# Mutating a minibinder against the bacterial UPF0102 protein FDQ92_13625

Target, FDQ92_13625 or possibly one domain of it: MHNRRAVGQEGEALAASYLKERGMRIVDRNVRCALGEIDLVGLDGDTIVFVEVRTRLSLVKGSAKESITAGKRRRLVRLAQWYLKGKRWENRSARFDVVAVTWIGEMPELDWIPNAFDAFGCR

Starting binder: SQEFYDSFKRFLAELKKYGVNIDFLNTLAERYRNGDPKVTPNKLARKAKAQVDKVEDEELGGKALDALFDWHMENNQFEPPDDEDDDDDEDQ

Co-folded model of the target and the binder:
Amino acid sequence: MHNRRAVGQEGEALAASYLKERGMRIVDRNVRCALGEIDLVGLDGDTIVFVEVRTRLSLVKGSAKESITAGKRRRLVRLAQWYLKGKRWENRSARFDVVAVTWIGEMPELDWIPNAFDAFGCR
Amino acid sequence: SQEFYDSFKRFLAELKKYGVNIDFLNTLAERYRNGDPKVTPNKLARKAKAQVDKVEDEELGGKALDALFDWHMENNQFEPPDDEDDDDDEDQ
């Protein structure tokens, strides 16, 4: 049995549904440019929310949630700036959220972490 | 265009300062200048990103990444990327 990106793709779909049930309007998915990809883009009121979906398999229940590395955060901030410029939304409020999807066997556990890091402190 | 080429070469010189190997990127730059239709601005950006991602030093890698995005945002239109594996499907 090979660990595949198929689990990650299913985790992203679960995250989108989870956020919609909690009032977020998902407006883009798998947004790509030459320099990378944004998993989900949503609207929470007037705020644009860039969502990183973290998926993993757990052999031990209760594993600590993995944080996003500084390098990954820097890339996500720059991708978000690219997206906002393309939409002409540079003056809109924006933030970064994480949805952690942990599989314990076939049971997904989702944890929504709003404001997971400063969205534009890197301006 | 010549302006785009000049901008890319200046960007490559900056990347070299941050420890990026620019040899392959220079060959792509010359193909672009010579009109090779397979070397698009998006391809240059993708290949530059691949070289930037090889920098293991976190501080230098961060500076290289910032330079890459600054160059890309200043010199490329906001279009969806070409399909990386489908550059022949476009109206040919």
């Amino acid at each position: 049995m090979h660990n595949r990106r198929a689990v990650g793709q299913e985790g992203e779909a679960l995250a989108a549904s989870y956020l919609k049930e909690r009032g977020m309007r998902i407006v883009d998915r798998n947004v790509r440019c030459a320099l990378g990809e944004i998993d989900l883009v949503g609207l929470d009121g007037d705020t644009i929310v860039f969502v990183e979906v973290r998926t993993r398999l757990s052999l031990v229940k209760g594993s600590a949630k993995e944080s996003i590395t500084a390098g990954k955060r820097r890339r996500l901030v720059r991708l978000a700036q690219w997206y906002l410029k393309g939409k002409r939304w540079e003056n809109r409020s924006a933030r970064f959220d994480v949805v952690a999807v942990t599989w314990i066997g076939e049971m997904p556990e989702l944890d929504w972490i709003p404001n997971a890091f400063d969205a534009f402190g890197c301006r | 265009s010549q302006e785009f080429y000049d901008s890319f070469k200046r960007f490559l010189a900056e990347l070299k300062k941050y420890g990026v190997n620019i040899d392959f990127l220079n060959t792509l730059a010359e193909r672009y200048r010579n009109g090779d239709p397979k070397v698009t601005p998006n391809k240059l950006a993708r290949k530059a990103k691949a070289q930037v991602d090889k920098v293991e030093d976190e501080e230098l890698g961060g500076k290289a990444l910032d330079a890459l995005f600054d160059w890309h945002m200043e010199n490329n239109q906001f279009e969806p990327p070409d399909d990386e594996d489908d550059d022949d499907d476009e109206d040919q």

All structures and binding outcomes here come from computed predictions of the interface, not from measurement.

## Phe78Tyr

The binder's loop residue Phe78 rests against target Trp82 and Gly86. With tyrosine in its place, predicted affinity is essentially unchanged. The ring keeps Trp82 but loses Gly86, and the added hydroxyl brings no evident benefit. The starting design remains the running best.

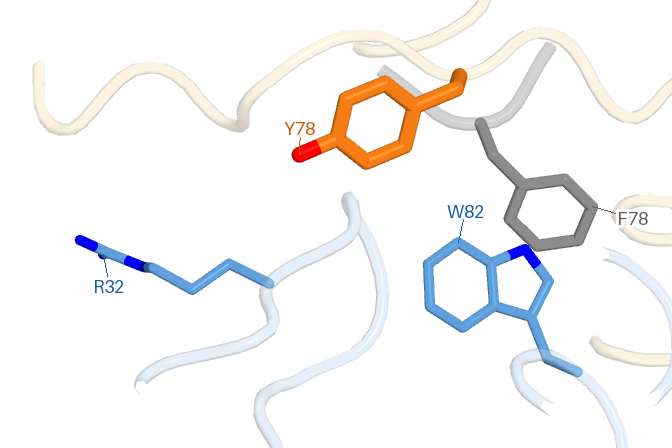
Phe78Tyr near target Arg32 and Trp82, with the old binder overlaid on the new pose; the old side chain is gray, the new one orange and target residues blue. The close-ups each come from a single predicted structure, whose polar contacts are dashed; the text goes by what most predictions agree on, which may be fewer bonds.

## Arg46Ile, Gly62Glu and Phe78Tyr

The same tyrosine is joined by mutations at Arg46, in binder helix 3 against target Ala34, and Gly62, in helix 4 grazing target Arg74. This variant ranks lower, and its placement is uncertain. Since Tyr78 alone was neutral, the helix mutations are the likelier cause.

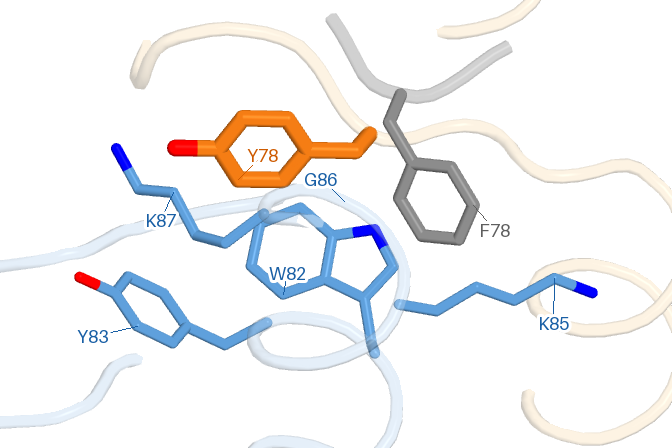
Phe78Tyr with target Trp82, Tyr83, Lys85, Gly86 and Lys87.

## Lys17Ala and Ala45Ser

Lys17, in binder helix 1, has no lasting target contact, while Ala45, in helix 3, just brushes target Ala34 and Leu35. The variant is predicted to bind better and becomes the running best. Ala17 stays clear of the target and Ser45 touches as lightly as alanine did, so these contacts do not explain the gain.

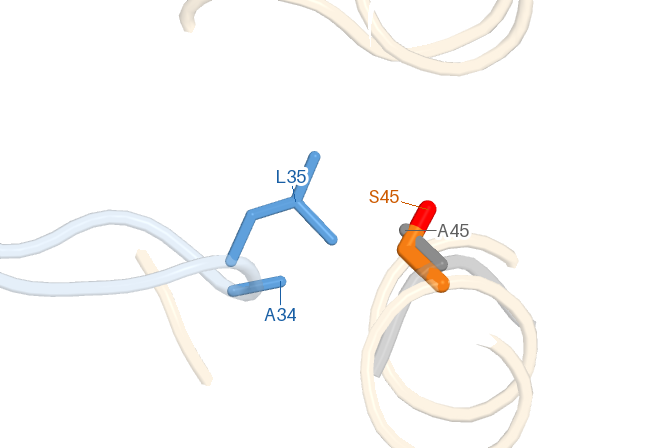
Ala45Ser beside target Ala34 and Leu35.

## Lys49Tyr and Leu65Phe

Binder Lys49, in helix 3, lies against target Leu35, close to the like charge of Arg75. Leu65, in helix 4, leans on target Arg74 and Arg75. With both made aromatic, predicted affinity falls sharply and no reliable pose emerges. One or both rings may be too bulky for the site.

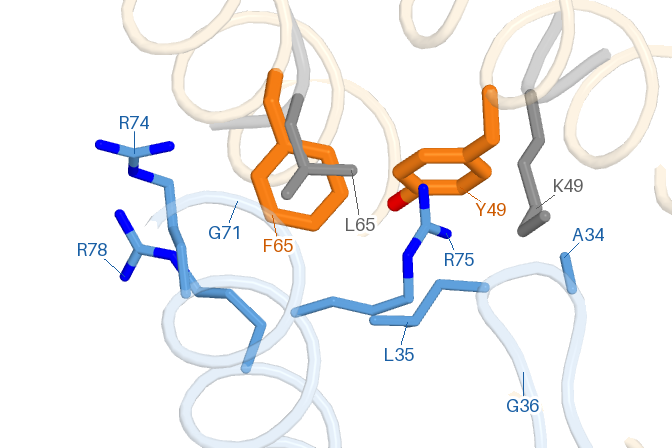
Leu65Phe and Lys49Tyr among target residues including Leu35, Arg74 and Arg75.

## Asp66Lys, Phe78Ile and Pro81Lys

Asp66, in binder helix 4, forms salt bridges with target Arg74 and Arg78, plus a hydrogen bond to Arg78 involving the backbone. In the binder's loop, Phe78 now covers target Trp82, Lys85 and Gly86, and Pro81 meets target Arg32 and Cys33. The variant ranks far lower and cannot be placed with confidence. Both new lysines would face arginines, making repulsion plausible, though losing the aromatic ring may also matter.

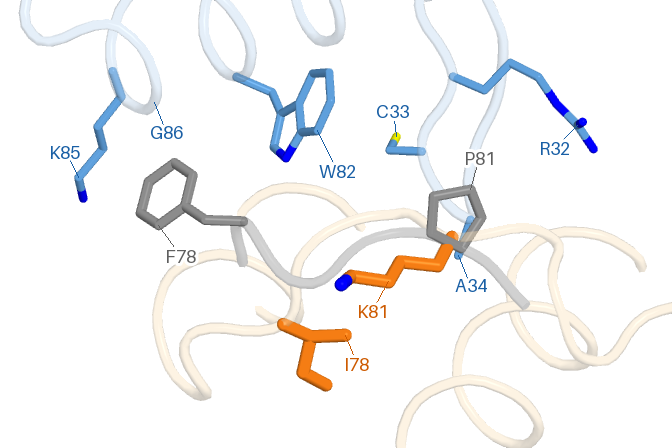
Phe78Ile and Pro81Lys, overlaid on the earlier design's pose, near target Arg32, Cys33, Trp82 and Lys85.

## Arg46Ile, Asp66Trp and His72Val

In the running best, Arg46 only skims target Ala34, Asp66 holds its two target arginines, and His72, in helix 4, sits against target Leu35. Replacing all three is predicted to make binding much worse. The pose is unresolved, but tryptophan cannot supply the aspartate's charge, and valine has less reach than histidine.

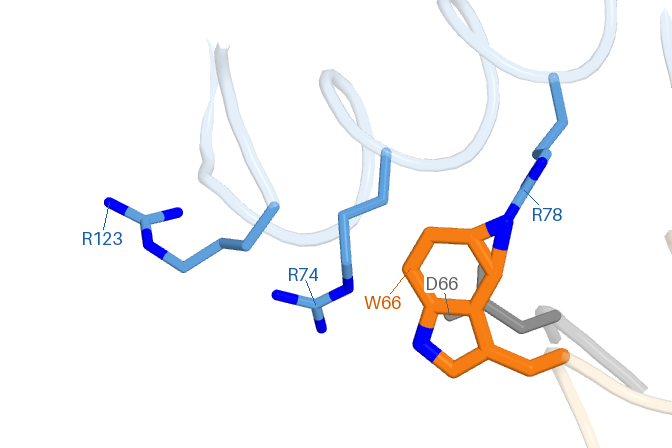
Asp66Trp with target Arg74, Arg78 and Arg123.

## Asn42Val, Gly62Tyr and Phe69Asp

Binder Asn42, in helix 3, contacts target Ala34, and Gly62 lies at the edge of target Arg74. Phe69, in helix 4, nestles among target Leu35, Arg78 and Leu79. This variant underperforms badly in silico, without a dependable pose. Putting a charge between two leucines is probably costly, even with an arginine nearby, although the other mutations may contribute.

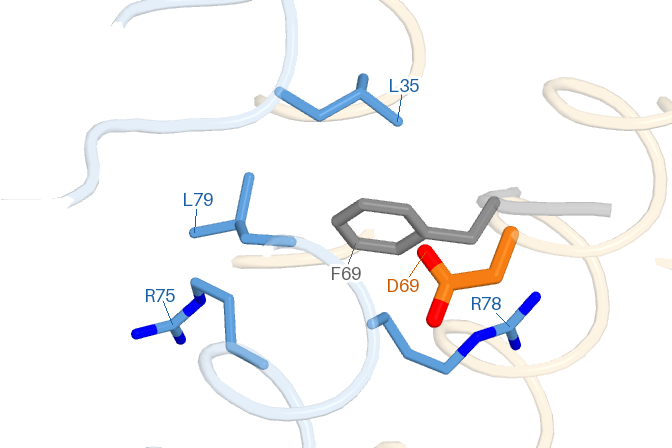
Phe69Asp, overlaid on the earlier design's pose, with target Leu35, Arg75, Arg78 and Leu79.

## Asp66Glu and Phe69Ile

These mutations keep the charge that pairs with target Arg74 and Arg78 and the hydrophobicity that meets target Leu35 and Leu79. Predicted affinity drops steeply, and the docking becomes uncertain. Shape may matter as much as chemical class: glutamate carries its charge one carbon farther out, and isoleucine lacks a flat ring.

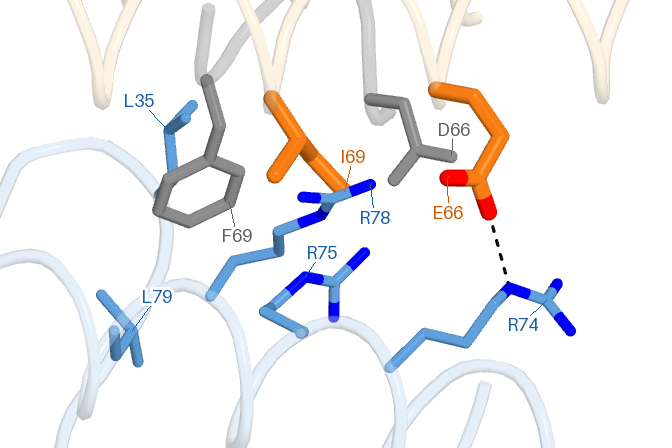
Phe69Ile and Asp66Glu facing target Leu35, Arg74, Arg75, Arg78 and Leu79.

## Asp70Val and Pro81Ser

Asp70, in binder helix 4, makes another salt bridge to target Arg78, while Pro81 rests on target Arg32 and Cys33. The pair of mutations ranks far below the running best. No trustworthy pose is available, but valine cannot form that bridge, and serine offers less nonpolar surface than proline.

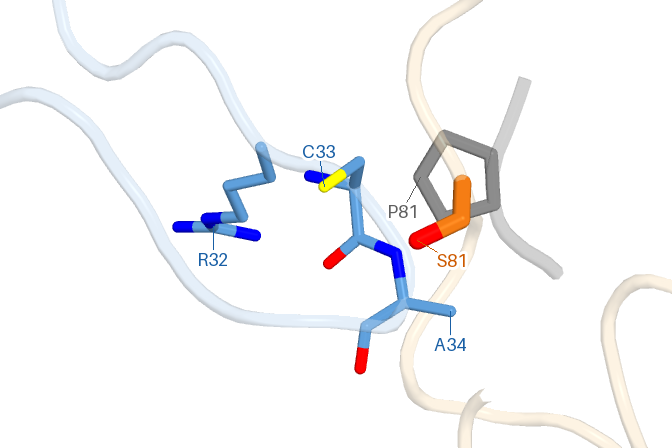
Pro81Ser beside target Arg32, Cys33 and Ala34.

## Glu58Lys, Leu65Arg and Phe69Tyr

All three sit in binder helix 4: Glu58 glances off target Ala70, Leu65 lies along target Arg74 and Arg75, and Phe69 meets target Leu35, Arg78 and Leu79. The variant is predicted to bind far worse, with no clear placement. Added positive charge probably suits this arginine-rich face poorly, and the hydroxyl may be unwelcome beside the leucines.

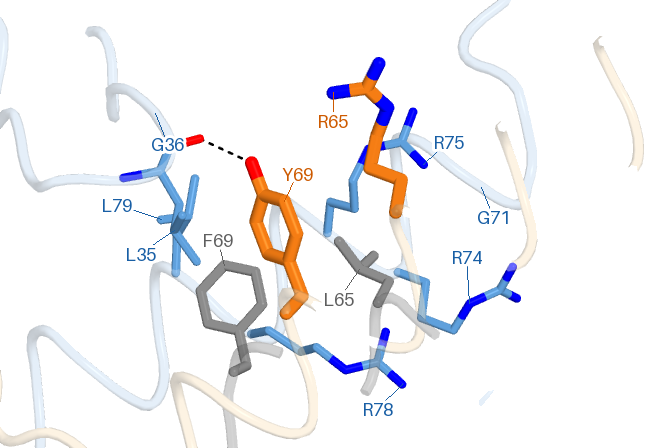
Phe69Tyr and Leu65Arg with target residues including Leu35, Arg74, Arg75, Arg78 and Leu79.

## Arg46Ile, Gly62Ala and Asp66Leu

Two light contacts, Arg46 with target Ala34 and Gly62 with target Arg74, change along with the salt-bridging Asp66. A large fall in predicted affinity follows, and the pose is in doubt. Leucine is fairly close to aspartate in shape but uncharged, so lost ion pairs are a reasonable suspect. However, Ile46 has also appeared only in lower-ranking variants.

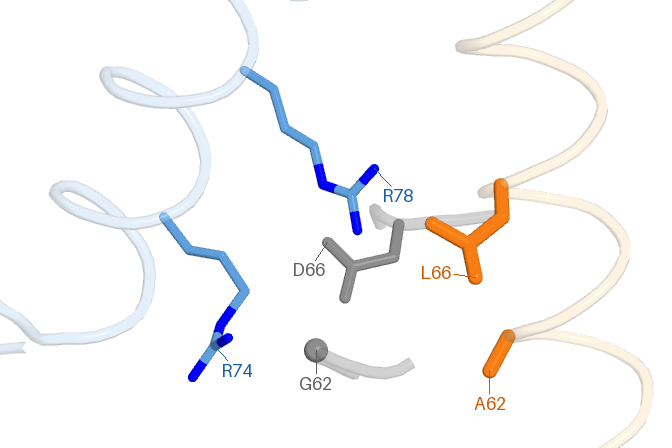
Asp66Leu and Gly62Ala near target Arg74 and Arg78.

## Leu65Phe, Asp66Glu and Phe78Met

Binder Leu65 and Asp66 together engage target Arg74, Arg75 and Arg78, while Phe78 lies over target Trp82, Lys85 and Gly86. In silico, the variant underperforms by a wide margin and finds no convincing pose. Phe65 and Glu66 each featured in an earlier steep decline, so the effect of methionine cannot be separated out.

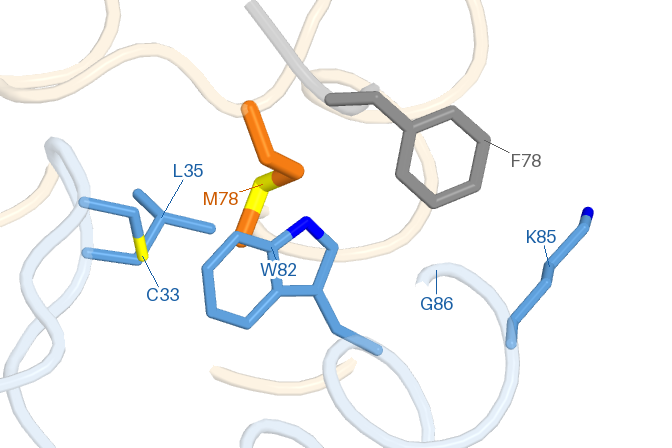
Phe78Met with target Cys33, Leu35, Trp82, Lys85 and Gly86.

## Pro81Val

Only Pro81 changes, where the binder's loop meets target strand residues Arg32 and Cys33. Predicted affinity rises, and this becomes the running best. Val81 keeps both contacts and adds a backbone-to-backbone hydrogen bond with Arg32. Elsewhere, binder Asp83 gains a salt bridge to Arg32, and binder Gln77 a hydrogen bond to target Trp82 involving the backbone. Valine has the backbone NH that proline lacks and favors extended conformations, which may help the loop settle along the strand.

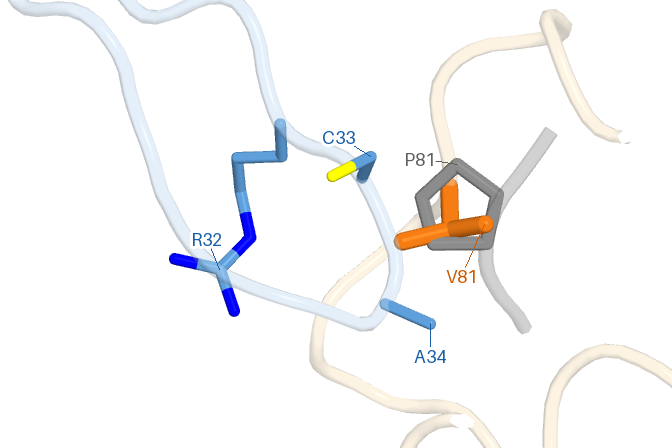
Pro81Val beside target Arg32, Cys33 and Ala34.

## Ser45Val, Asp66Tyr and Leu68Val

Binder Ser45 lightly touches target Ala34 and Leu35, Asp66 pairs with target Arg74 and Arg78, and Leu68, in helix 4, presses on Leu35. The variant ranks much lower, and its pose is unreliable. Tyrosine gives up the salt bridges, and the two valines, branched close to the backbone, may fit their helices poorly.

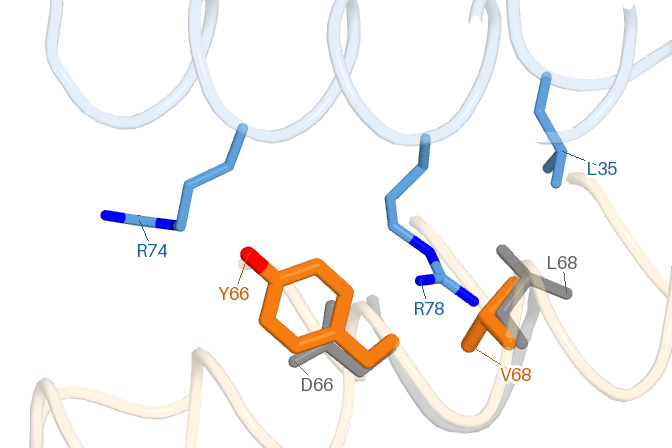
Asp66Tyr and Leu68Val with target Leu35, Arg74 and Arg78.

## Arg46Val, Lys63Asn and Asp70Leu

Arg46 and Lys63, the latter in binder helix 4, make marginal contact with target Ala34 and Arg74 respectively, while Asp70 pairs with target Arg78. Binding is predicted to be far worse, with no settled orientation. This second hydrophobic replacement of Asp70 again suggests that its charge matters, though neither was tested alone.

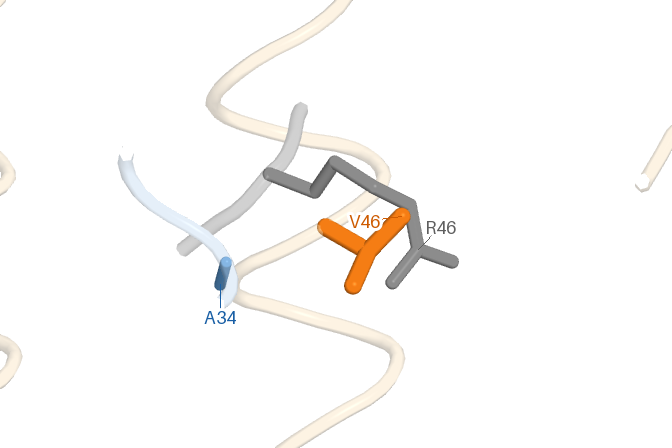
Arg46Val next to target Ala34.

## Phe78Tyr with Val81 in place

Binder Phe78, against target Trp82, Lys85 and Gly86, is again the only residue mutated, now in a design carrying Ala17, Ser45 and Val81. The variant ranks lower than the running best. Tyr78 keeps Trp82 and Gly86 but loses Lys85, which may account for the decline. The same mutation was neutral earlier, so its effect seems to depend on context.

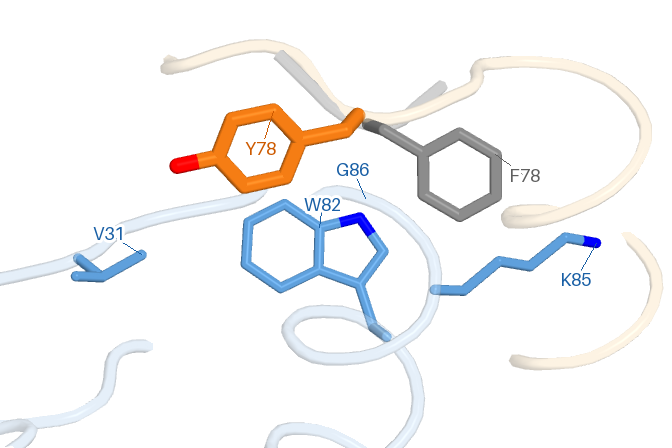
Phe78Tyr with target Val31, Trp82, Lys85 and Gly86.

## Lys49Met, His72Tyr and Phe78Tyr

Binder Lys49 lies against target Leu35 and the like-charged Arg75, His72 touches only Leu35, and Phe78 spans target Trp82, Lys85 and Gly86. This variant outperforms the running best in silico and replaces it.

Met49 keeps lysine's contacts without its positive charge. Tyr72 reaches target Cys33, Ala34, Leu35 and Trp82 and hydrogen-bonds to the Ala34 backbone. Tyr78 retains all of phenylalanine's partners, while Val81 loses its backbone bond to Arg32. Since Tyr78 alone ranked lower, the gain probably comes from relieved repulsion at 49, fuller packing at 72, or both.

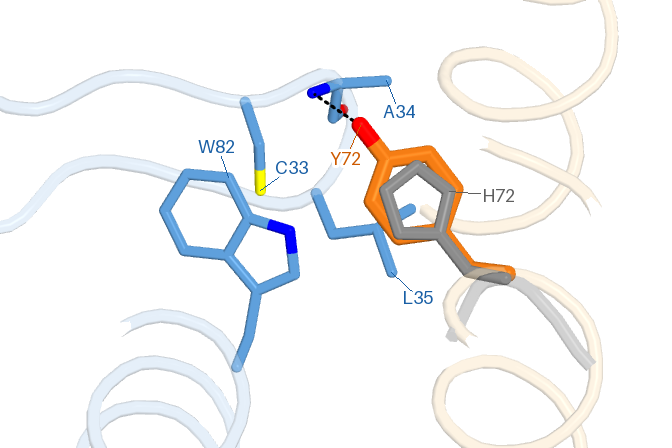
His72Tyr among target Cys33, Ala34, Leu35 and Trp82.

## The resulting design

The best design overall carries Lys17Ala, Ala45Ser, Lys49Met, His72Tyr, Phe78Tyr and Pro81Val. It is predicted to bind far better than the starting binder, and its interface is modelled with confidence.

Final binder: SQEFYDSFKRFLAELKAYGVNIDFLNTLAERYRNGDPKVTPNKLSRKAMAQVDKVEDEELGGKALDALFDWYMENNQYEPVDDEDDDDDEDQ

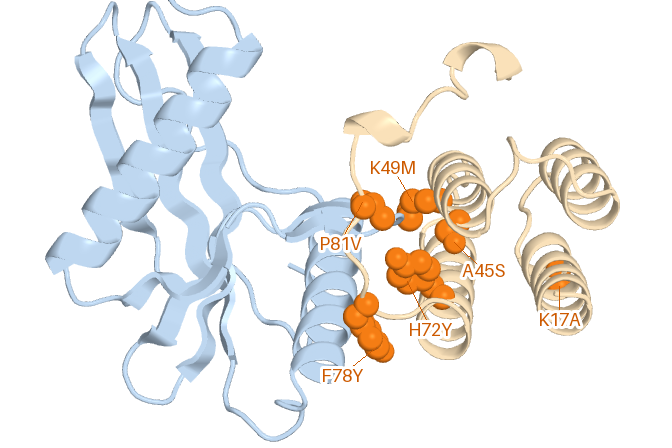
The whole final complex, with the target pale blue, the binder pale orange and side chains that differ from the start as orange spheres.

## What this target wants from a binder

The predictions favor acidic side chains opposite the target's arginines. Binder Asp66 pairs with Arg74 and Arg78, Asp70 with Arg78, Asp53 with Arg75, and Asp83 with Arg32. Every variant replacing Asp66 or Asp70 ranked far lower, even with glutamate at 66, although all carried other mutations.

Around target Leu35 and the neighboring helix, the favored surface is hydrophobic and closely fitted: binder Leu65, Leu68 and Phe69, with flexible, uncharged methionine at 49. Tyrosine at 72 adds both packing and a hydrogen bond to the target's backbone. In the binder's loop, the predictions favor an aromatic ring at 78 against target Trp82, with no consistent advantage for tyrosine, and valine over proline at 81 beside target Cys33.

The changes to avoid, judging from combined mutations, are added positive charge facing the arginines, loss of the helix 4 aspartates, aromatic bulk at 65, replacement of Phe69, and branched hydrophobic residues in place of Arg46.